# Antibody mutations against a 4Fe-4S dicluster domain-containing protein

Target, from Candidatus Lokiarchaeota archaeon: MKRLKINEKRCTGCTQCILVCPINLQIEPKLKQGVIPPKKDSKTDLIMRVINGKTTLIHPEYCYNKDFDFECERCVKICPTGAFQIIDEE

Starting antibody Fv, with VH and VL each numbered sequentially: VH: EVQLQQSGAELVRAGSSVKMSCKASGYTPPIYLMNWVKQRPGQGLEWIGYINSLFGKTKYNEKFKGKTTLTVDKSSSTAYMQLRSLTSEDSAVYFCARLTLPSYNTIEEYWGQGTTLTVSS VL: DIQMTQTTSSLSASLGDRVTISCRASQDVSTYLNWYQQKPDGTVSLLIYYTSKLHSGVPSRFSGSGSGTDYSLTISNLEQEDIATYFCQQLKSSPYTFGGGTKLEIK

Predicted complex (target, then binder):
Amino acid sequence: MKRLKINEKRCTGCTQCILVCPINLQIEPKLKQGVIPPKKDSKTDLIMRVINGKTTLIHPEYCYNKDFDFECERCVKICPTGAFQIIDEE
Amino acid sequence: EVQLQQSGAELVRAGSSVKMSCKASGYTPPIYLMNWVKQRPGQGLEWIGYINSLFGKTKYNEKFKGKTTLTVDKSSSTAYMQLRSLTSEDSAVYFCARLTLPSYNTIEEYWGQGTTLTVSS
Amino acid sequence: DIQMTQTTSSLSASLGDRVTISCRASQDVSTYLNWYQQKPDGTVSLLIYYTSKLHSGVPSRFSGSGSGTDYSLTISNLEQEDIATYFCQQLKSSPYTFGGGTKLEIK
């Protein structure tokens, strides 16, 4: 089973991953650089947010989920420091 | 408790089309996968296909691919199923079943009450 | 297509009994198997997913097991509300086929 992971030590908090995530954009269509996304209920929150200067994964369970038939590498590709990994986990 | 509300019973003539809807009775999560299932009277369940609320991606049982169109209206968070070229074989109860992911390796799936379709000659 | 077979179409049992409902796949479904309950009023709900995981709100008297092609649903301490038809479904490969159902009645 594939899982999205982030190495916070590499994260600069640049917000690019937040803005390119297609699931984040579906949840909050008006995402903008420099604007903190609105508060949301924890169960329906964004896939990821910047919290305390670092990207935090909130709902990564939708990424690479066989039951949901969704695959995406946008956050991995956009990150300037290579903080994201897709790992195989059982 | 989550409840999915499906549109009301339909009585239609053979050869026509019908479009039925499925929506949560309250808040609808923005990310879900909507399955559709057919049940003929006194029969078992038959998987029709699904639509992913993310970009409208679909998968169909080949048996239904020419018969059925699945859509989602993002503004109303409503899933739709259209059936075309109706025959008596299409008379059935049609269920929607919404899948979401509360965490890794877990699912939540809730079913609507069903929409009864009766096709008259 | 993977065919799902529930050889027992109807089953009678007494309150408090332990019952087992079987489901066989024509090919390996690798534990991608769900169990559903359809009440007499027609309502359908998920009971068990991934062979053995209880869906939210499902009583612990329901359990599932199996591997490969052979799967079962067990209901311990049968209650009046368990009157229903039980369906298995494979989710290994499309089309995601259901078994024919097992109707459970209480004597």
């Amino acid at each position: 089973m594939k899982r999205l992971k982030i190495n916070e030590k590499r994260c600069t908090g640049c917000t690019q991953c937040i803005l390119v995530c297609p699931i984040n954009l579906q949840i909050e269509p008006k995402l903008k650089q420099g604007v903190i996304p609105p508060k949301k209920d924890s169960k329906t929150d964004l896939i990821m947010r910047v919290i305390n200067g670092k990207t935090t994964l909130i709902h990564p369970e939708y990424c690479y989920n066989k039951d949901f038939d969704f695959e995406c590498e946008r956050c991995v590709k956009i990150c300037p420091t290579g903080a994201f990994q897709i790992i195989d986990e059982e | 408790e989550v409840q999915l509300q499906q549109s009301g019973a339909e009585l239609v003539r053979a050869g026509s089309s019908v479009k039925m809807s499925c929506k949560a009775s309250g808040y609808t999560p923005p990310i879900y996968l909507m399955n559709w299932v057919k049940q003929r009277p006194g029969q078992g369940l038959e998987w029709i296909g699904y639509i992913n609320s993310l970009f409208g991606k679909t998968k169909y049982n080949e048996k239904f691919k020419g018969k059925t169109t699945l859509t989602v209206d993002k503004s109303s968070s409503t899933a739709y199923m259209q059936l075309r070229s109706l025959t008596s074989e299409d008379s059935a109860v049609y269920f929607c079943a919404r899948l979401t992911l509360p965490s890794y390796n877990t699912i939540e799936e809730y079913w609507g009450q069903g929409t009864t379709l009766t096709v008259s000659s | 297509d993977i065919q799902m077979t529930q050889t027992t179409s109807s089953l009678s049992a007494s309150l408090g009994d332990r019952v087992t409902i079987s489901c066989r796949a024509s090919q390996d479904v690798s534990t991608y198997l769900n169990w559903y309950q359809q009440k007499p009023d027609g309502t359908v709900s998920l009971l068990i997913y991934y062979t053995s995981k209880l869906h939210s709100g499902v009583p612990s008297r329901f359990s599932g097991s199996g591997s490969g092609t052979d799967y079962s649903l067990t209901i311990s301490n049968l209650e009046q509300e368990d009157i229903a038809t039980y369906f298995c479904q494979q989710l290994k490969s499309s089309p995601y086929t259901f078994g024919g159902g097992t109707k459970l009645e209480i004597k």

All structures and binding effects here are inferred by computation, not observed in experiments.

## VH L54F and VH Y104K

What do VH L54F and Y104K do to the strength of the complex?

Prediction: They weaken it greatly. In the starting design, L54 rests against target I23, Q26 and F70, and Y104 against target R3, P60 and E61. The variant cannot be placed reliably, so its contacts are unknown. A bulkier ring at 54 or a positive charge near target R3 could be responsible.

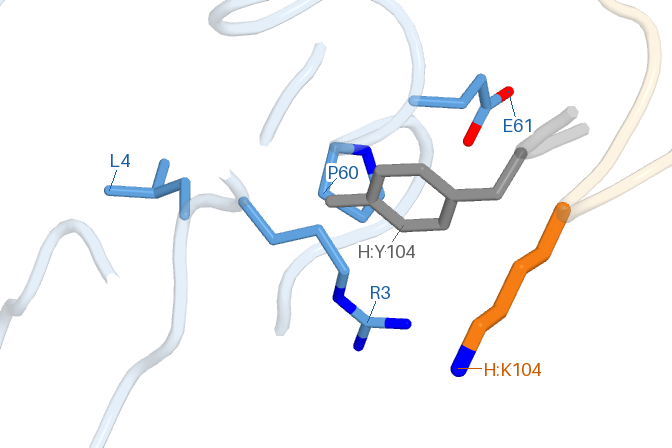
VH Y104K near target R3, L4, P60 and E61, with the old side chain gray, the new one orange and target residues blue. These views use one predicted model apiece and draw its polar contacts as dashes; the text counts only contacts that most of the models share.

## VH S103H and VH I107S

Is it true that VH S103H with I107S would leave binding unaffected?

Prediction: Yes, essentially unaffected. S103 only grazes target E61, whereas H103 lies against target K66 and D67 and hydrogen-bonds to D67 through its backbone. Shrinking I107 removes a marginal contact with D67. The binder shifts and trades contacts elsewhere, so gains may offset losses. Neither mutation is kept.

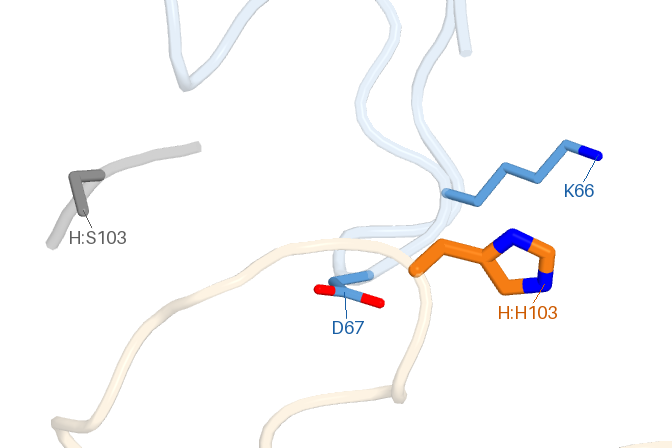
VH S103H near target K66 and D67, with the old binder laid onto the new pose.

## VH Y104Q and VL Y32H

VH Y104Q with VL Y32H: good idea or bad idea for binding?

Prediction: Bad idea; binding drops. Q104 only brushes target R3 and E61 and no longer covers P60. H32 loses the tyrosine's contact with target K66, and the backbone hydrogen bond from VL L91 to K66 also disappears. Both tyrosines offer broad surfaces that their smaller replacements apparently cannot match.

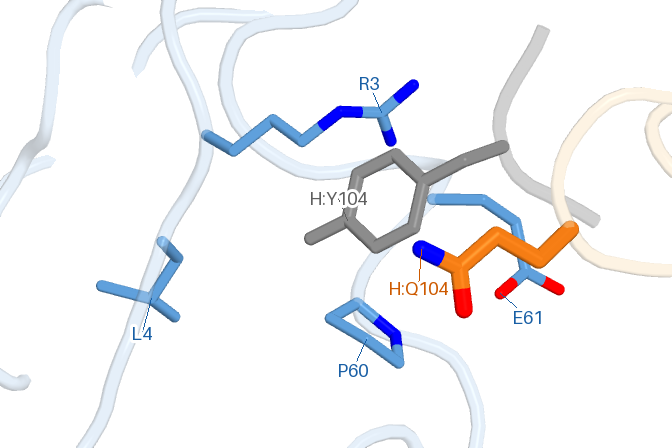
VH Y104Q beside target R3, L4, P60 and E61.

## VH I31V

Does VH I31V strengthen the binder's hold on the target?

Prediction: No, binding gets weaker. I31, in CDR-H1, nestles among target I23, Q26, I27, Y62 and F68, a mostly hydrophobic cluster. Valine is one carbon smaller and may fill this space less well, though the variant's placement is too uncertain to confirm that.

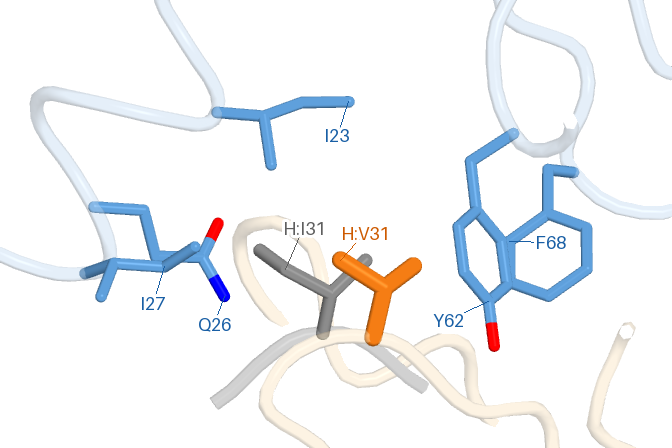
VH I31V among target I23, Q26, I27, Y62 and F68.

## VH L99Y

Is the VH L99Y variant worth pursuing for binding?

Prediction: Not on its own; binding is about unchanged. In CDR-H3, L99 hardly reaches target D67 and F68. Tyrosine meets both and hydrogen-bonds to D67. However, VH I31 loses target I27 and VH N52 stops leaning on F68, which may cancel the gain. The starting design remains the best so far.

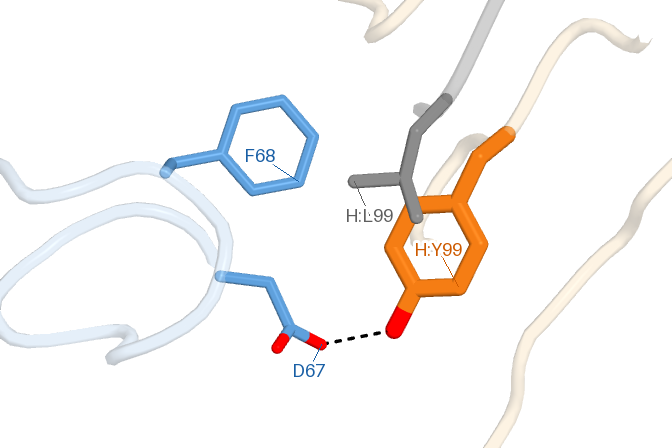
VH L99Y beside target D67 and F68.

## VL L91H

What does VL L91H do to the strength of the complex?

Prediction: It strengthens it. Either residue at this CDR-L3 position bonds to target K66 through its backbone. The difference is nearby, where VL Y96 gains hydrogen bonds to target K66 and D67. Histidine may therefore act indirectly, settling the light chain against this charged loop. This variant becomes the best design so far.

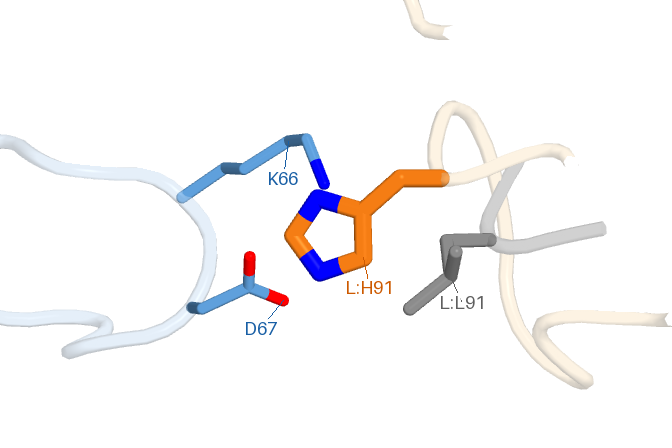
VL L91H near target K66 and D67.

## VH Y50F and VL Y96T

Is it true that VH Y50F with VL Y96T would leave binding unaffected?

Prediction: No, binding would drop. In the best design so far, Y50 hydrogen-bonds to the backbone of target D67, and Y96 to target K66 and D67. Phenylalanine lacks the hydroxyl and only skims the loop, while the short threonine makes no lasting contact. The loop seems to favor polar groups with long reach, though the two effects cannot be separated.

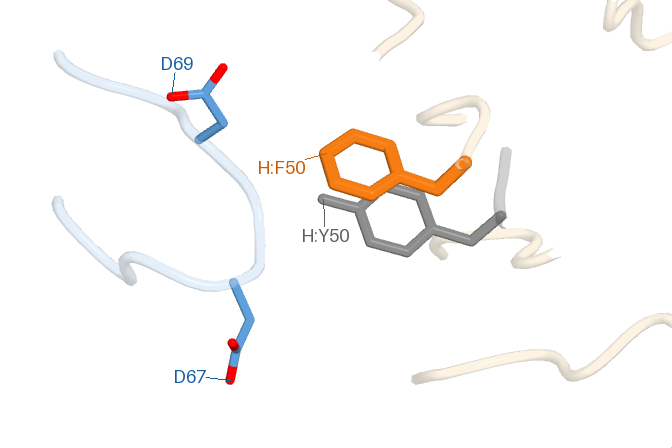
VH Y50F beside target D67 and D69.

## VH L101D and VH E108R

VH L101D with E108R: good idea or bad idea for binding?

Prediction: Bad idea; affinity falls. L101 sits against target E61, Y62, N65 and F68, with a backbone hydrogen bond to Y62. Aspartate gives up these contacts and brings a negative charge close to E61. Reversing the charge at 108 removes a salt bridge with target K43, and the binder shifts. Both charge changes plausibly contribute.

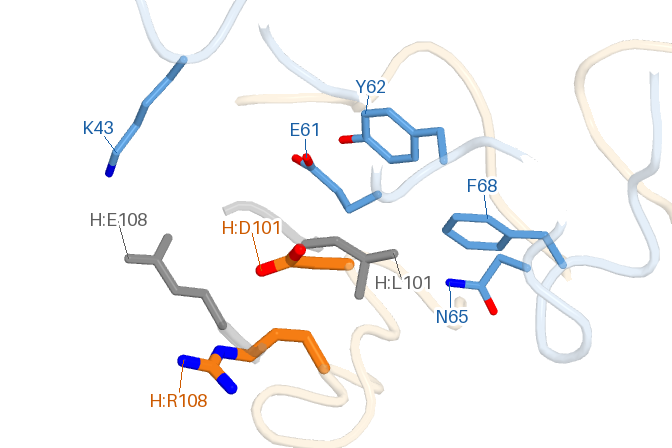
VH L101D and E108R with target K43, E61, Y62, N65 and F68.

## VH L33H and VH E108Q

Do VH L33H and E108Q strengthen the binder's hold on the target?

Prediction: No, binding gets much weaker. L33 lies against target D67 and F68. Histidine keeps F68 and bonds to the D67 backbone, but VH Y50 loses its own bond to that backbone, so the new bond may merely displace an old one. Neutral Q108 forfeits the salt bridge to target K43. These changes do not clearly explain so large a drop.

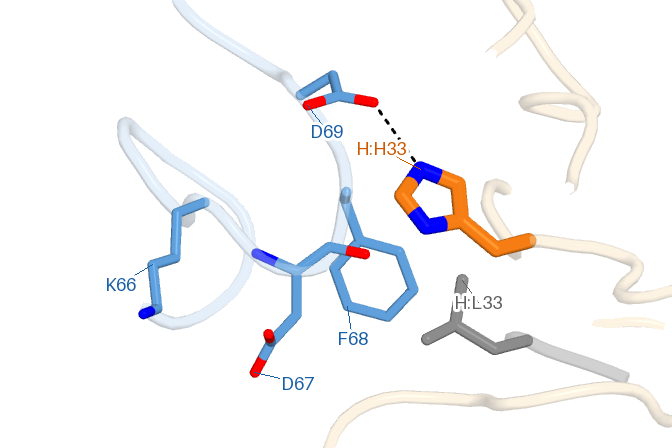
VH L33H near target K66, D67, F68 and D69.

## VH L54I and VH L99Y

Is the variant with VH L54I and L99Y worth pursuing for binding?

Prediction: Yes, it binds better. In CDR-H2, L54 touches target I23 and F70. I54 instead meets target Q26, while neighboring VH F55 takes up I23. Y99 contacts target F68, as leucine does in this background. The rearranged CDR-H2 may fit better, but L99Y was tested alone only before VL L91H, so neither mutation can take sole credit. Both join the best design so far.

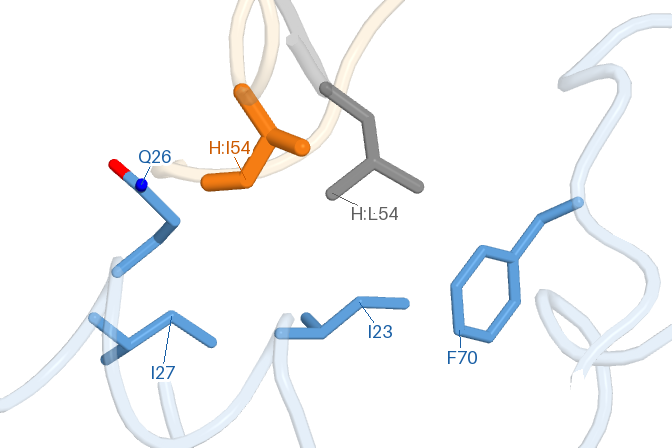
VH L54I near target I23, Q26, I27 and F70.

## VH N52R

What does VH N52R do to the strength of the complex?

Prediction: Nothing notable. Arginine preserves the asparagine's hydrogen bond to the backbone of target F68 and lays its long side chain against target F68 and F70. Target I23 passes from VH F55 to VH I54. The added contact brings no clear gain, and the best design so far retains N52.

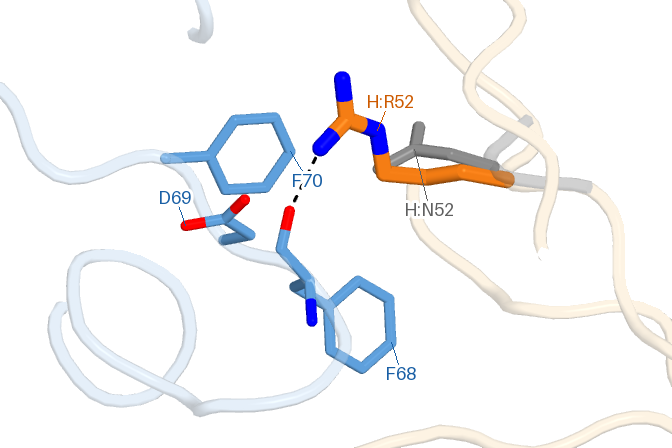
VH N52R beside target F68, D69 and F70.

## VH T100Y

Is it true that VH T100Y would leave binding unaffected?

Prediction: No, binding would drop. T100 has only glancing contact with target Y62, and the much larger tyrosine merely grazes Y62 and F68. Meanwhile, VH N52 loses its bond to the backbone of target F68. The ring may disturb its surroundings without finding a useful surface.

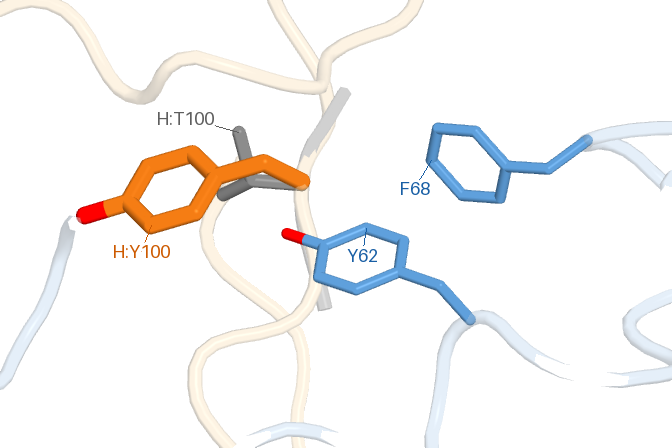
VH T100Y near target Y62 and F68.

## VH P102L and VL K92Y

VH P102L with VL K92Y: good idea or bad idea for binding?

Prediction: Neither, really; binding holds steady. P102 scarcely meets target E61, whereas leucine reaches target K43. VH E108 regains a salt bridge to K43, but VH N105 loses a hydrogen bond to target R3. VL position 92 stays at the fringe of target K66 with either residue. The exchanges seem to balance, and the pair is not kept.

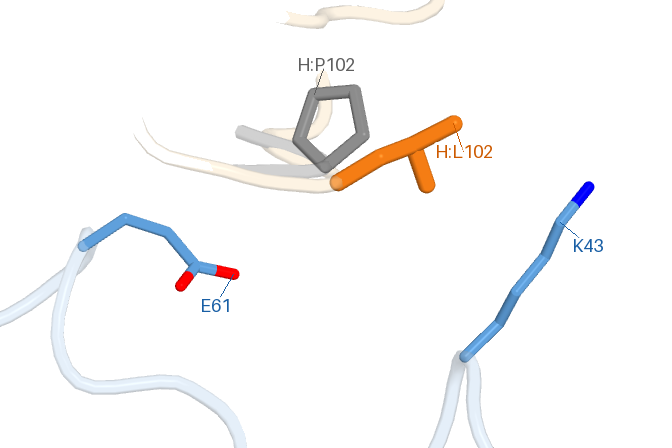
VH P102L near target K43 and E61.

## VH I31V and VH N52P

Do VH I31V and N52P strengthen the binder's hold on the target?

Prediction: No, binding gets far weaker. V31 keeps target Y62 and F68 but loses I23 and I27, consistent with an underfilled hydrophobic site. Proline cannot donate the hydrogen bond that N52 makes to the F68 backbone, and it may distort CDR-H2. The salt bridge from VH K57 to target D69 also goes, as do hydrogen bonds from VH K74 to target Q26 and from VL Y96 to target K66.

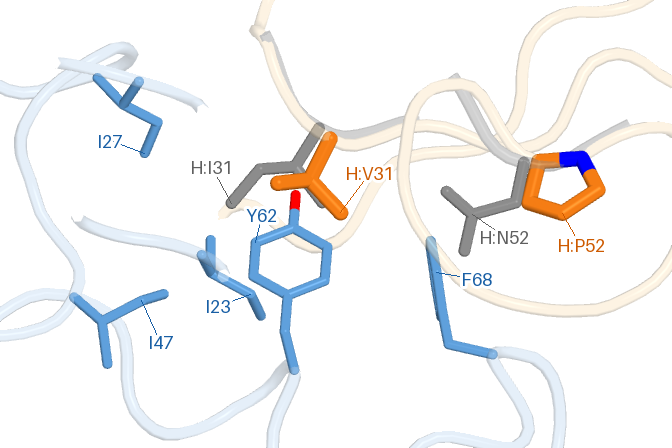
VH I31V and N52P with target I23, I27, I47, Y62 and F68.

## VH Y104I

Is the VH Y104I variant worth pursuing for binding?

Prediction: No, it binds worse. In the best design so far, Y104 covers target R3, P60 and E61 and hydrogen-bonds to the backbones of target L4 and P60. Isoleucine has neither ring nor hydroxyl and only brushes R3 and E61. This lone mutation suggests that hydrophobicity is not enough here.

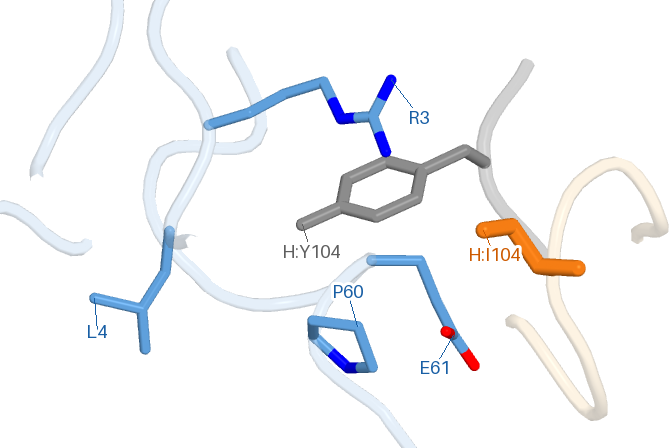
VH Y104I beside target R3, L4, P60 and E61.

## VH Y99L and VH Y104L

What do VH Y99L and Y104L do to the strength of the complex?

Prediction: They weaken it. L104 stays against target R3 and E61 but loses P60 and the tyrosine's hydrogen bonds. Returning to L99 loosens contact with target F68, and VH N52 no longer bonds to that residue's backbone. The result fits the other replacements at 104, although the reversion may share the blame.

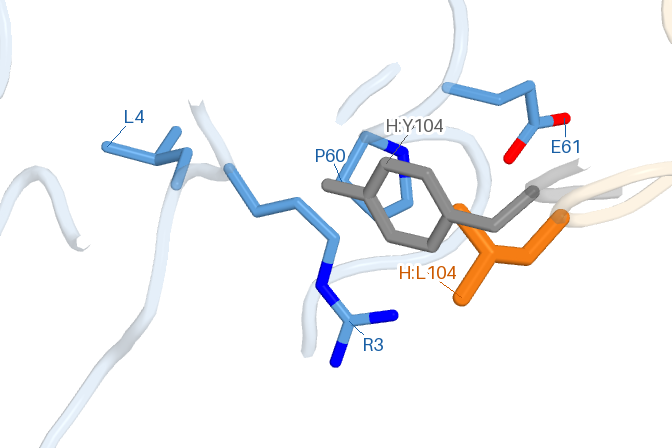
VH Y104L beside target R3, L4, P60 and E61.

## VH N52R and VH P102L

Is it true that VH N52R with P102L would leave binding unaffected?

Prediction: No, binding would rise. R52 keeps the bond to the backbone of target F68 and also rests against that residue. L102 reaches target K43 and, with the backbone NH that proline lacks, can account for a new backbone hydrogen bond to target H59. Elsewhere, VH Y27 bonds to target T44, VH Y50 to target D67, and VH E108 pairs with K43, apparently outweighing lost contacts with target I23 and R3.

N52R alone and P102L with VL K92Y each leave predicted binding about level, so the gain may depend on this combination. Both mutations are kept.

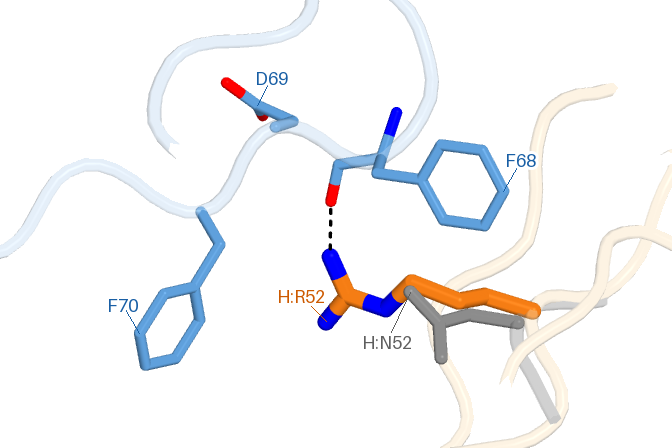
VH N52R near target F68, D69 and F70.

## The best design overall

Final sequence: VH: EVQLQQSGAELVRAGSSVKMSCKASGYTPPIYLMNWVKQRPGQGLEWIGYIRSIFGKTKYNEKFKGKTTLTVDKSSSTAYMQLRSLTSEDSAVYFCARYTLLSYNTIEEYWGQGTTLTVSS VL: DIQMTQTTSSLSASLGDRVTISCRASQDVSTYLNWYQQKPDGTVSLLIYYTSKLHSGVPSRFSGSGSGTDYSLTISNLEQEDIATYFCQQHKSSPYTFGGGTKLEIK

This design carries VH N52R, L54I, L99Y and P102L, plus VL L91H. It is predicted to bind far better than the starting design, with moderate confidence in the modelled interface.

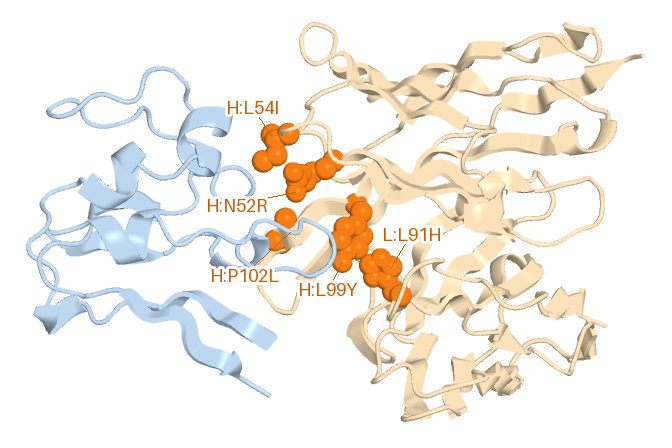
The final complex, with the target pale blue, the binder pale orange and side chains that differ from the start as orange spheres.

## What this target wants from a binder

The predictions favor hydrophobic side chains around target I23, I27, Y62 and F68. VH I31 and L101 occupy this region, flanked by L33, I54, F55 and Y99. Position 31 prefers isoleucine to valine, and VH 104 prefers tyrosine, whose ring covers target R3, P60 and E61 while its hydroxyl reaches the target backbone.

Along the target loop from K66 to D69, the predictions favor well-placed polar groups: the hydroxyls of VH Y50 and VL Y96, a hydrogen-bond donor at VH 52, and VH K57 opposite D69. VL H91 appears to support this network. Near target K43, the final model pairs VH L102 with an acidic VH E108.

The predictions argue against shrinking VH I31, replacing VH Y104 or putting tyrosine at VH 100. From paired mutations, and so less certainly, they also disfavor proline at VH 52, histidine at VH 33, an acid near target E61, and removing the tyrosine hydroxyls that face target D67.